A binder for this site on the fungal DUF718 domain protein had to suit a mixed surface: helices and loops on which aromatic and aliphatic side chains lay close to lysine, arginine and glutamate. Covering the oily parts without stranding a charge was the chemical problem. All structures here were computer models of target and binder together, and every binding outcome was a prediction drawn from them.

Target sequence: MMSPDTEPKPKAARRIAQIVKLKPEFLEKYKEVHAAVWPEVLQQIKACNIEDYSIYHDPSSSVLFATFKYVGFDFEGDMERMRENPRVREWWAMTDGFQESLVPGAKDSESGNPPWWKELEEVFYLA

Starting nanobody: QVQLVESGGGLVRTGGSLRLSCAASGSTSNIIARKWYRQAPGLQREWIATIFRDGQAVYASSVEGRFTGSRENEETVYLYLNNLEPEDTAVYYCEVFNRTGLDDYWGQGTQVTVSS

Structure prediction before any mutation:
């Protein structure tokens, strides 16, 4: 008689990378507001199982490159909880104004379908 | 350390215009933007505009094209409300976006009432 596998499977971290264009005239404002992100926004990001969140800027292309690790079990549900937070929606409405989406048909971060940030394919990973 | 006073509200007919003012007193060096919100009876507070130190602004979609923010000086910003409709009836509040990320300064608000 063989015992069933009782060891819970490790939760697989999902690594996300995504891009958007930054309007060049807003670069200083973008940096300034991200040095002072509202606590309610930071708390919601953590509550939605997002870790290791970084945003990089390439001046030559005007691209913002975001990466993060998702460690939850219901990504779509956690993103819905983000959209339900009025402080997050306000933050997104402000930052959408600094950005241009690279996704055809995208309107804003709140609607999210199609998404405002363009998701990228991971082509290499080393832990 | 910062006090905010909103003014310029009033009663106006549909299609009319108003200019709201937000005056800050105290130390303004840590203020990176001034934000406008409104709250109608029984509704949640709605963000409508953010006006940065250089006078550039971003707007909620509900008011874009009709409302215009501007900066008079380090202490005072304006919000021009154009083509007003009855659903714009609300108390309008100003808040600071502080360099520390703690936005705890609000004024008492100014009432805007738009009649048919």
């Amino acid at each position: 008689m063989m015992s069933p596998d009782t060891e819970p499977k490790p939760k697989a971290a999902r690594r996300i990378a995504q891009i958007v264009k930054l309007k060049p005239e807003f670069l200083e404002k973008y940096k300034e507001v991200h040095a002072a992100v509202w606590p309610e926004v930071l708390q919601q990001i953590k509550a939605c199982n997002i870790e290791d969140y970084s945003i990089y800027h390439d001046p030559s292309s005007s691209v913002l490159f975001a990466t993060f690790k998702y460690v939850g079990f219901d990504f779509e549900g956690d993103m819905e909880r983000m959209r339900e937070n009025p402080r997050v929606r306000e933050w997104w409405a402000m930052t959408d104004g600094f950005q241009e989406s690279l996704v055809p048909g995208a309107k804003d971060s709140e609607s999210g379908n199609p998404p405002w940030w363009k998701e990228l394919e991971e082509v290499f990973y080393l832990a | 350390q910062v006090q905010l006073v909103e003014s310029g509200g009033g009663l106006v007919r549909t299609g009319g215009s108003l200019r709201l003012s937000c005056a800050a007193s105290g130390s303004t060096s840590n203020i990176i933007a001034r934000k406008w919100y409104r709250q109608a009876p029984g509704l949640q507070r709605e963000w409508i505009a953010t006006i940065f130190r250089d006078g550039q602004a971003v707007y909620a979609s509900s008011v874009e094209g009709r409302f215009t923010g501007s900066r008079e000086n380090e202490e005072t910003v304006y919000l021009y409300l154009n083509n007003l409709e009855p659903e714009d009836t609300a108390v309008y509040y100003c808040e600071v976006f502080n360099r520390t990320g703690l936005d705890d300064y609000w004024g008492q608000g100014t009432q805007v009432t738009v009649s048919s």

Residues were numbered sequentially along each chain, not by an antibody scheme. Each step changed the working design, the best one so far, and was compared with it.

The first step was F97E, in CDR3, where the phenylalanine lay against the target's V33, W38, W91 and M94. The replacement was predicted to be very harmful and was dropped. No reliable bound arrangement emerged, probably because a carboxylate gives up water at great cost among nonpolar side chains.

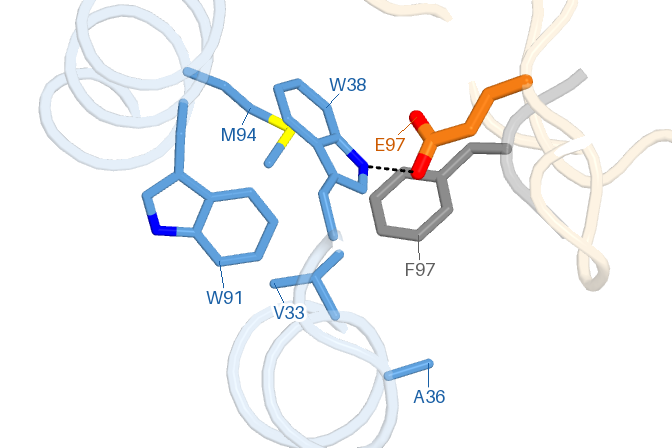
F97E near target V33, W38, W91 and M94, with the old side chain gray, the new one orange and target residues blue. In every panel, a dashed line is a polar contact in that particular model; the description keeps to bonds found in a majority of the models.

R99L replaced a CDR3 arginine that formed a salt bridge with target E32. This variant was predicted to bind much more weakly and was set aside. It could not be placed with confidence. Leucine cannot pair with glutamate, but whether that caused the result was unclear.

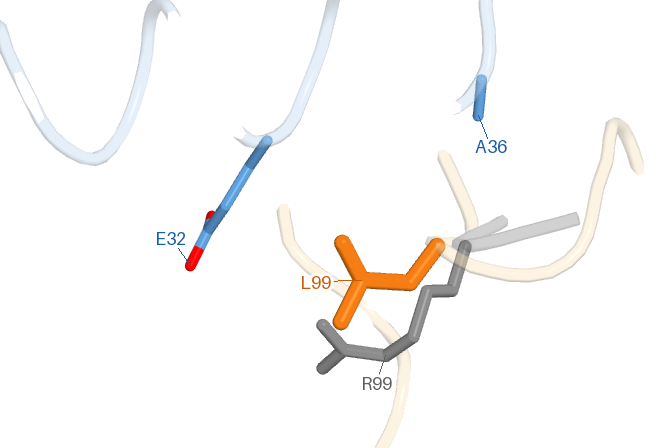
R99L beside target E32 and A36.

F97D/L102F changed the phenylalanine on the nonpolar patch and a CDR3 leucine resting on target P39. Much weaker binding was predicted, and the pair was discarded. The complex was too uncertain to read. Aspartate plausibly shared glutamate's difficulty, though the two replacements were not separated.

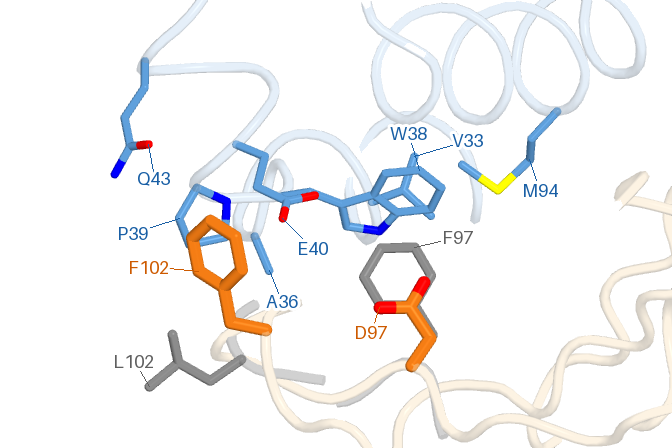
F97D/L102F with target V33, W38, P39 and M94.

V58A/F97N altered the same phenylalanine along with a CDR2 valine that touched target M94 and G97. The combination was predicted to be strongly harmful, so the starting design stayed. No dependable model resulted. Both replacements removed nonpolar surface, and either could have mattered.

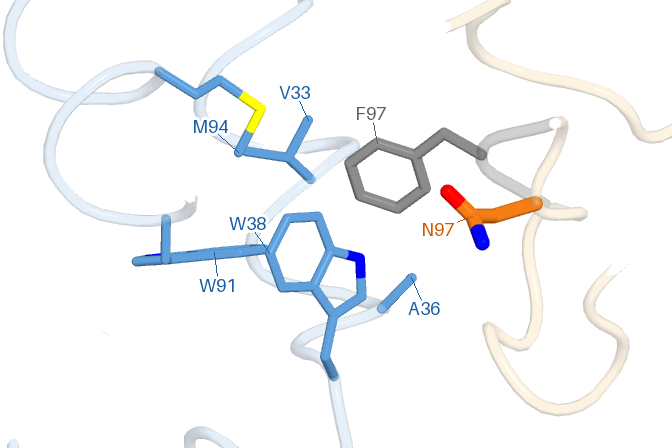
F97N overlaid on the earlier pose, near target V33, W38, W91 and M94.

In L102T/D103N, the leucine had touched target P39, while its CDR3 neighbor D103 had no consistent partner. The pair was predicted to be harmless, but offered no gain and was not kept. T102 lost the proline, N103 reached target W38, and binder E95 came near the like-charged target E90. The proline contact seemed dispensable, unless the changes offset each other.

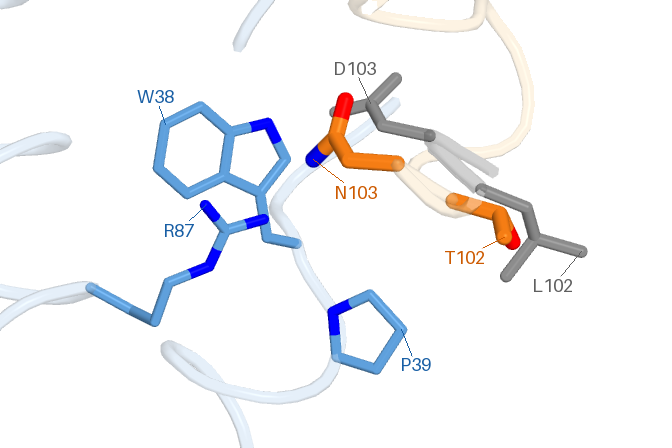
L102T/D103N near target W38, P39 and R87.

V58H changed only the valine over target M94 and G97. The variant was predicted to bind far more weakly and was rejected. Its position on the target was unresolved. A helical glycine lets a partner approach closely, and a larger, polar ring may not have fitted there.

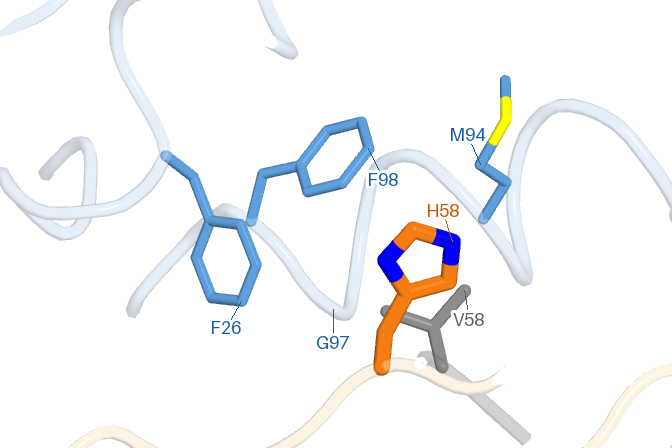
V58H with target F26, M94, G97 and F98.

Q56K/F97E replaced a CDR2 glutamine hydrogen-bonded to target K29, together with the phenylalanine on the patch. The prediction was again for much weaker binding, and neither was retained. There was no trustworthy complex. F97E had done as much alone, so little could be learned about putting lysine next to lysine.

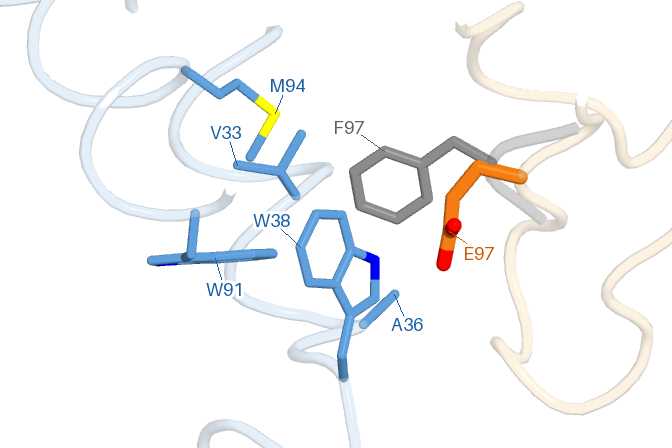
F97E overlaid on the earlier pose, among target V33, W38, W91 and M94.

F97Y/N98L changed that phenylalanine and the adjacent CDR3 asparagine, which only grazed target A36. The pair was predicted to be helpful and became the working design. Y97 still lay against target V33, W38 and M94, no longer against W91, and hydrogen-bonded to the backbone of V33 and A36. L98 remained peripheral. Binder Q56 now also leaned on target K29, and binder D103 formed a salt bridge with target R87. A ring whose hydroxyl found backbone partners was a likely explanation, although tyrosine was not tried alone.

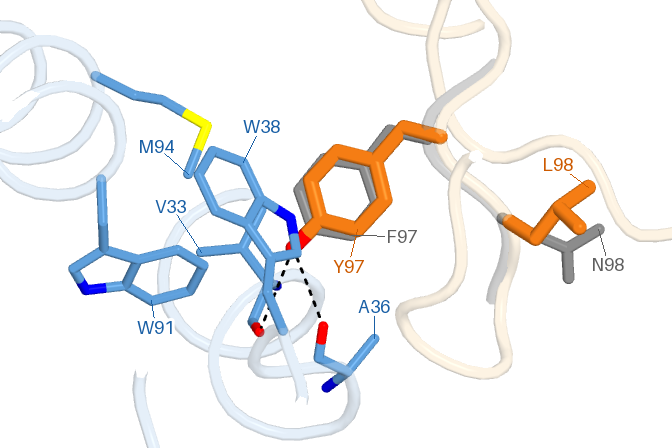
F97Y/N98L with target V33, A36, W38 and M94.

V58Q replaced a valine that by now touched target F26, M94, G97 and F98. It was predicted to be very harmful and was dropped. The model gave no clear placement. Like histidine, glutamine was probably too large or too polar for this close, oily contact.

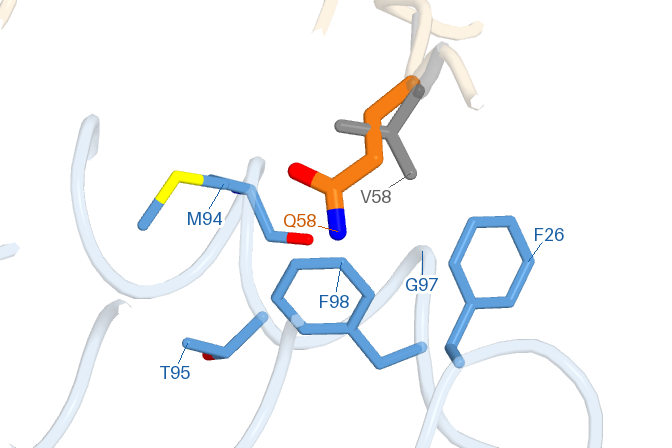
V58Q overlaid on the earlier pose, by target F26, M94, G97 and F98.

Q56K/Y97E changed the glutamine, which lay on target F26 and K29 and hydrogen-bonded to the latter, and the tyrosine on the patch. Predicted binding weakened greatly, and the working design stood. No contacts could be trusted. Repulsion from target K29 and a carboxylate in place of the ring were both possible causes.

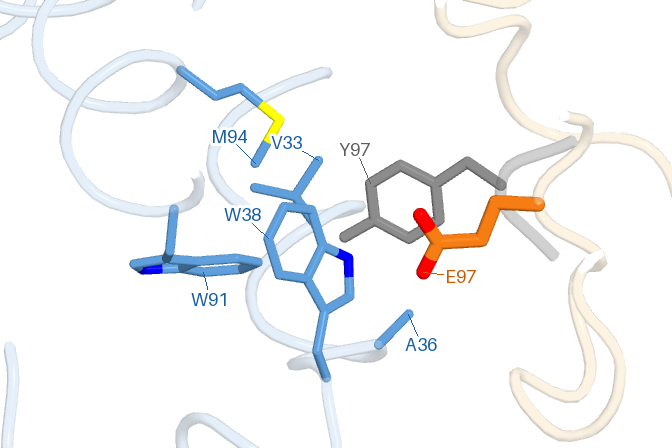
Y97E overlaid on the earlier pose, near target V33, A36, W38 and M94.

F52Y/D103Q involved a CDR2 phenylalanine set against target K29, V33 and F98, and the aspartate that paired with target R87 while lying near E40. Together they were predicted to be highly harmful and were discarded. The binder found no convincing position. The added hydroxyl may have lacked a partner, or the lost salt bridge may have mattered.

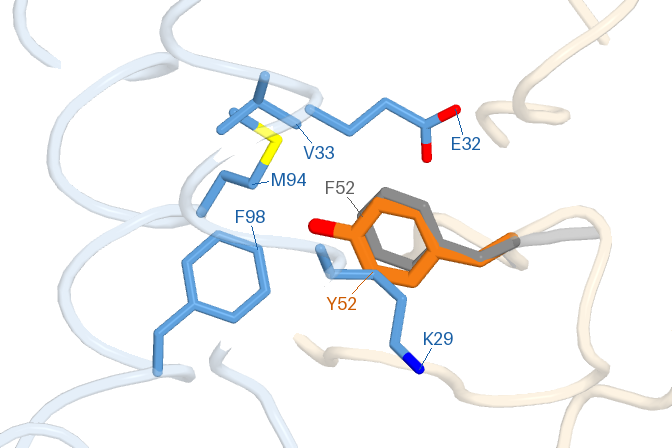
F52Y overlaid on the earlier pose, with target K29, V33 and F98.

I32T/Y97R replaced a CDR1 isoleucine touching target E32 and the tyrosine bonded to the target's backbone. This variant was predicted to bind much more weakly and was not kept. Its complex was uncertain. Arginine's charge probably suited the patch poorly, but a contribution from threonine could not be excluded.

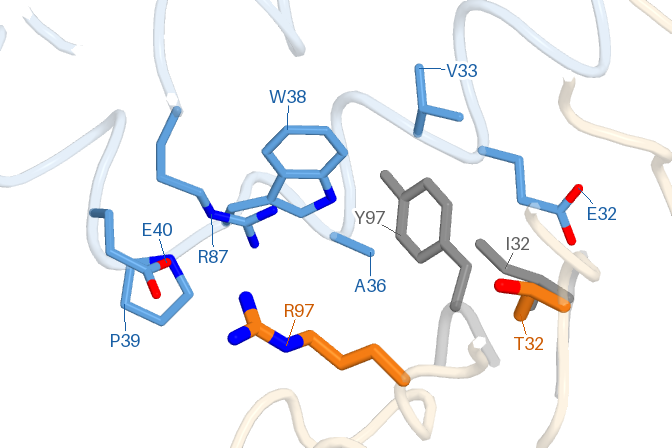
I32T/Y97R overlaid on the earlier pose, near target E32, V33, A36 and W38.

R99K/L102Y changed the arginine, which now merely brushed target A35 and A36, and the leucine on target P39. The pair was predicted to be harmless, with no advantage, so the working design remained. Both new residues kept the old contacts, while binder V58 lost target M94. These positions at the rim apparently had room for such changes.

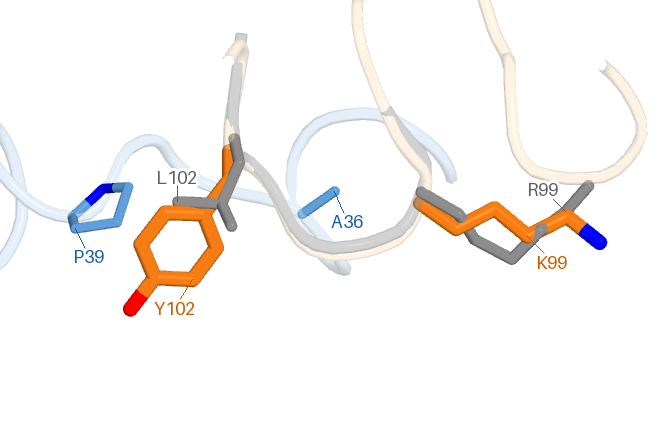
R99K/L102Y beside target A36 and P39.

Y97E alone replaced the ring that covered target V33, W38 and M94 and bonded to the backbone. It was predicted to be severely harmful and was rejected. Again no reliable complex formed, supporting the inference that this patch needed nonpolar cover and accommodated an acid badly.

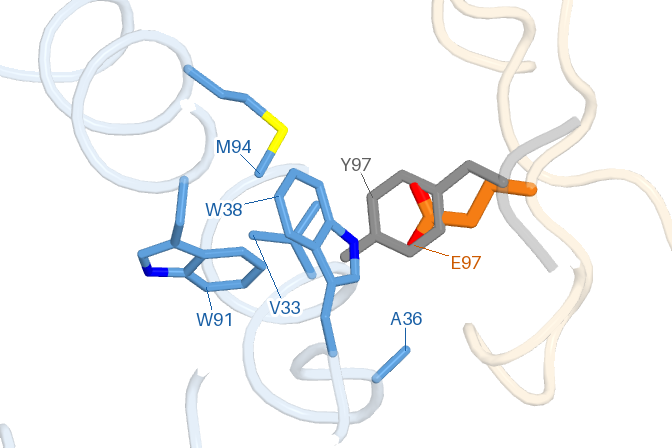
Y97E overlaid on the earlier pose, with target V33, A36, W38 and M94.

I32N/F52S changed the isoleucine on target E32 and the phenylalanine on target K29, V33 and F98. Far weaker binding was predicted, and both were dropped. No placement was credible. Two nonpolar contacts had probably been weakened at once, leaving their shares unknown.

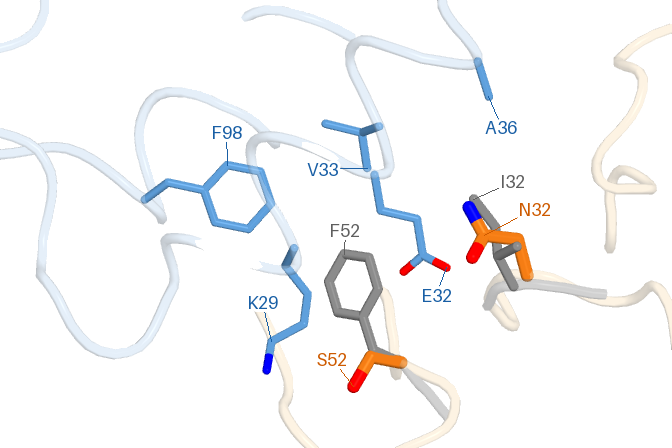
I32N/F52S overlaid on the earlier pose, near target K29, E32, V33 and F98.

R99I replaced the arginine skimming target A35 and A36. The variant was predicted to bind much more tightly and became the working design. I99 touched those alanines just as lightly, and the differences lay elsewhere. Binder Y37, Q44 and Q56 gained hydrogen bonds to target R87, R89 and the E25 backbone, respectively. Binder K35 and Y37 lost their polar bonds to target E90, and binder V58 lost target M94. Local contacts did not explain the gain. Branched isoleucine may have favored a useful loop shape. Leucine had fared very differently, but in a design where R99 still paired with target E32.

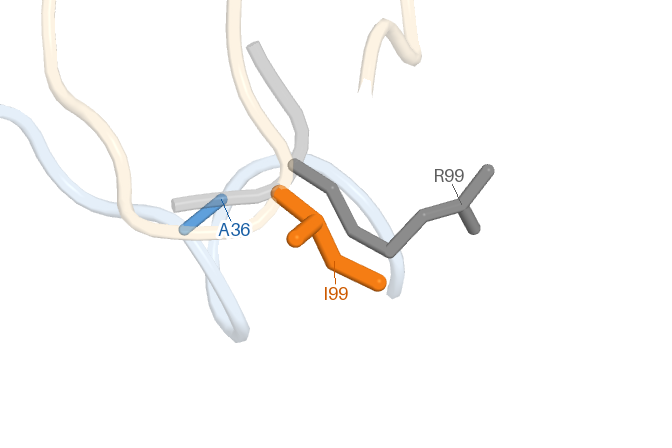
R99I next to target A36.

K35Q/L102E changed a CDR1 lysine, which lay on target W38 near the positive R87, and the leucine on target P39. The pair was predicted to be helpful and was carried forward. Q35 only lightly touched target W38 and M94, and E102 only grazed P39. Removing a lysine that had lost its salt bridge may have eased repulsion, though neither replacement was tested separately.

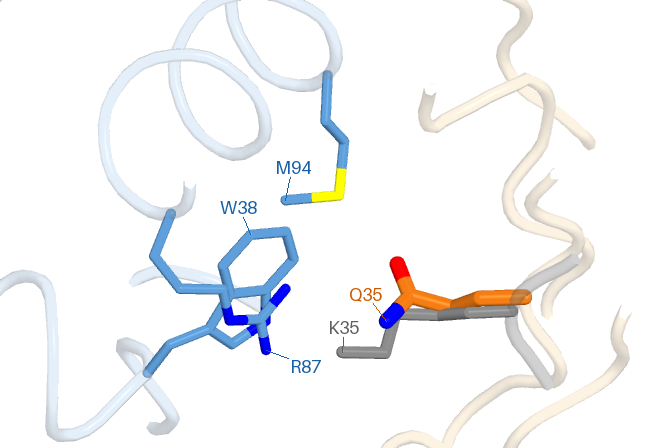
K35Q with target W38, R87 and M94.

G101I replaced a CDR3 glycine that skirted target A36, V37, W38 and P39. It was predicted to be very harmful and was not adopted. I101 settled on target P39, and the salt bridge with target R87 passed from binder D103 to binder E95 and D104. The added bulk may have shifted a loop that relied on glycine's flexibility.

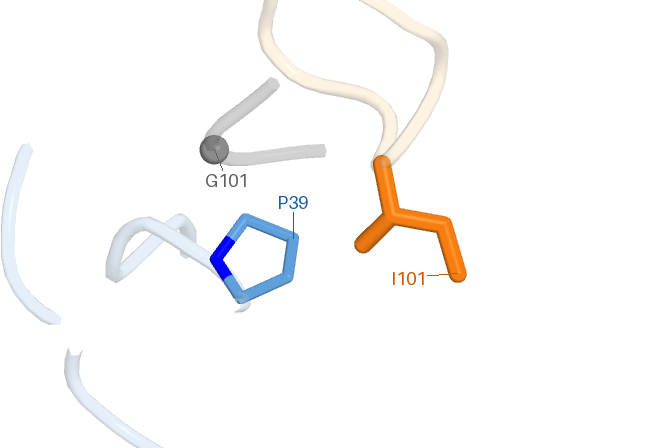
G101I near target P39, with the old binder overlaid on the new pose.

The best design overall carried K35Q/F97Y/N98L/R99I/L102E. It had a confidently modeled interface and was predicted to bind much more tightly than the start.

Final nanobody: QVQLVESGGGLVRTGGSLRLSCAASGSTSNIIARQWYRQAPGLQREWIATIFRDGQAVYASSVEGRFTGSRENEETVYLYLNNLEPEDTAVYYCEVYLITGEDDYWGQGTQVTVSS

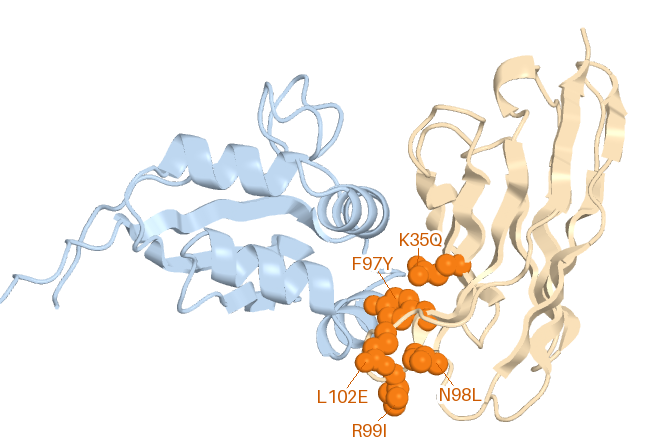
The final complex, with the target pale blue, the binder pale orange and side chains that differ from the start as orange spheres.

The predictions favored, above all, an aromatic residue at binder position 97 over target V33, W38 and M94, with the tyrosine of the best design also bonding to the backbone. They favored compact, nonpolar V58 against target G97 and F98, isoleucine at 99 alongside Y97/L98, and glycine at 101. Support for nonpolar I32 and F52, neutral residues at 35 and 56, and acidic D103 came only from paired replacements. Binder W47 and T50 also covered target M94, while binder D54 and R45 paired with target K29 and E90, but these were never varied. Position 102 accepted varied chemistry. The changes to avoid were charge at 97, larger polar side chains at 58 and bulk at 101.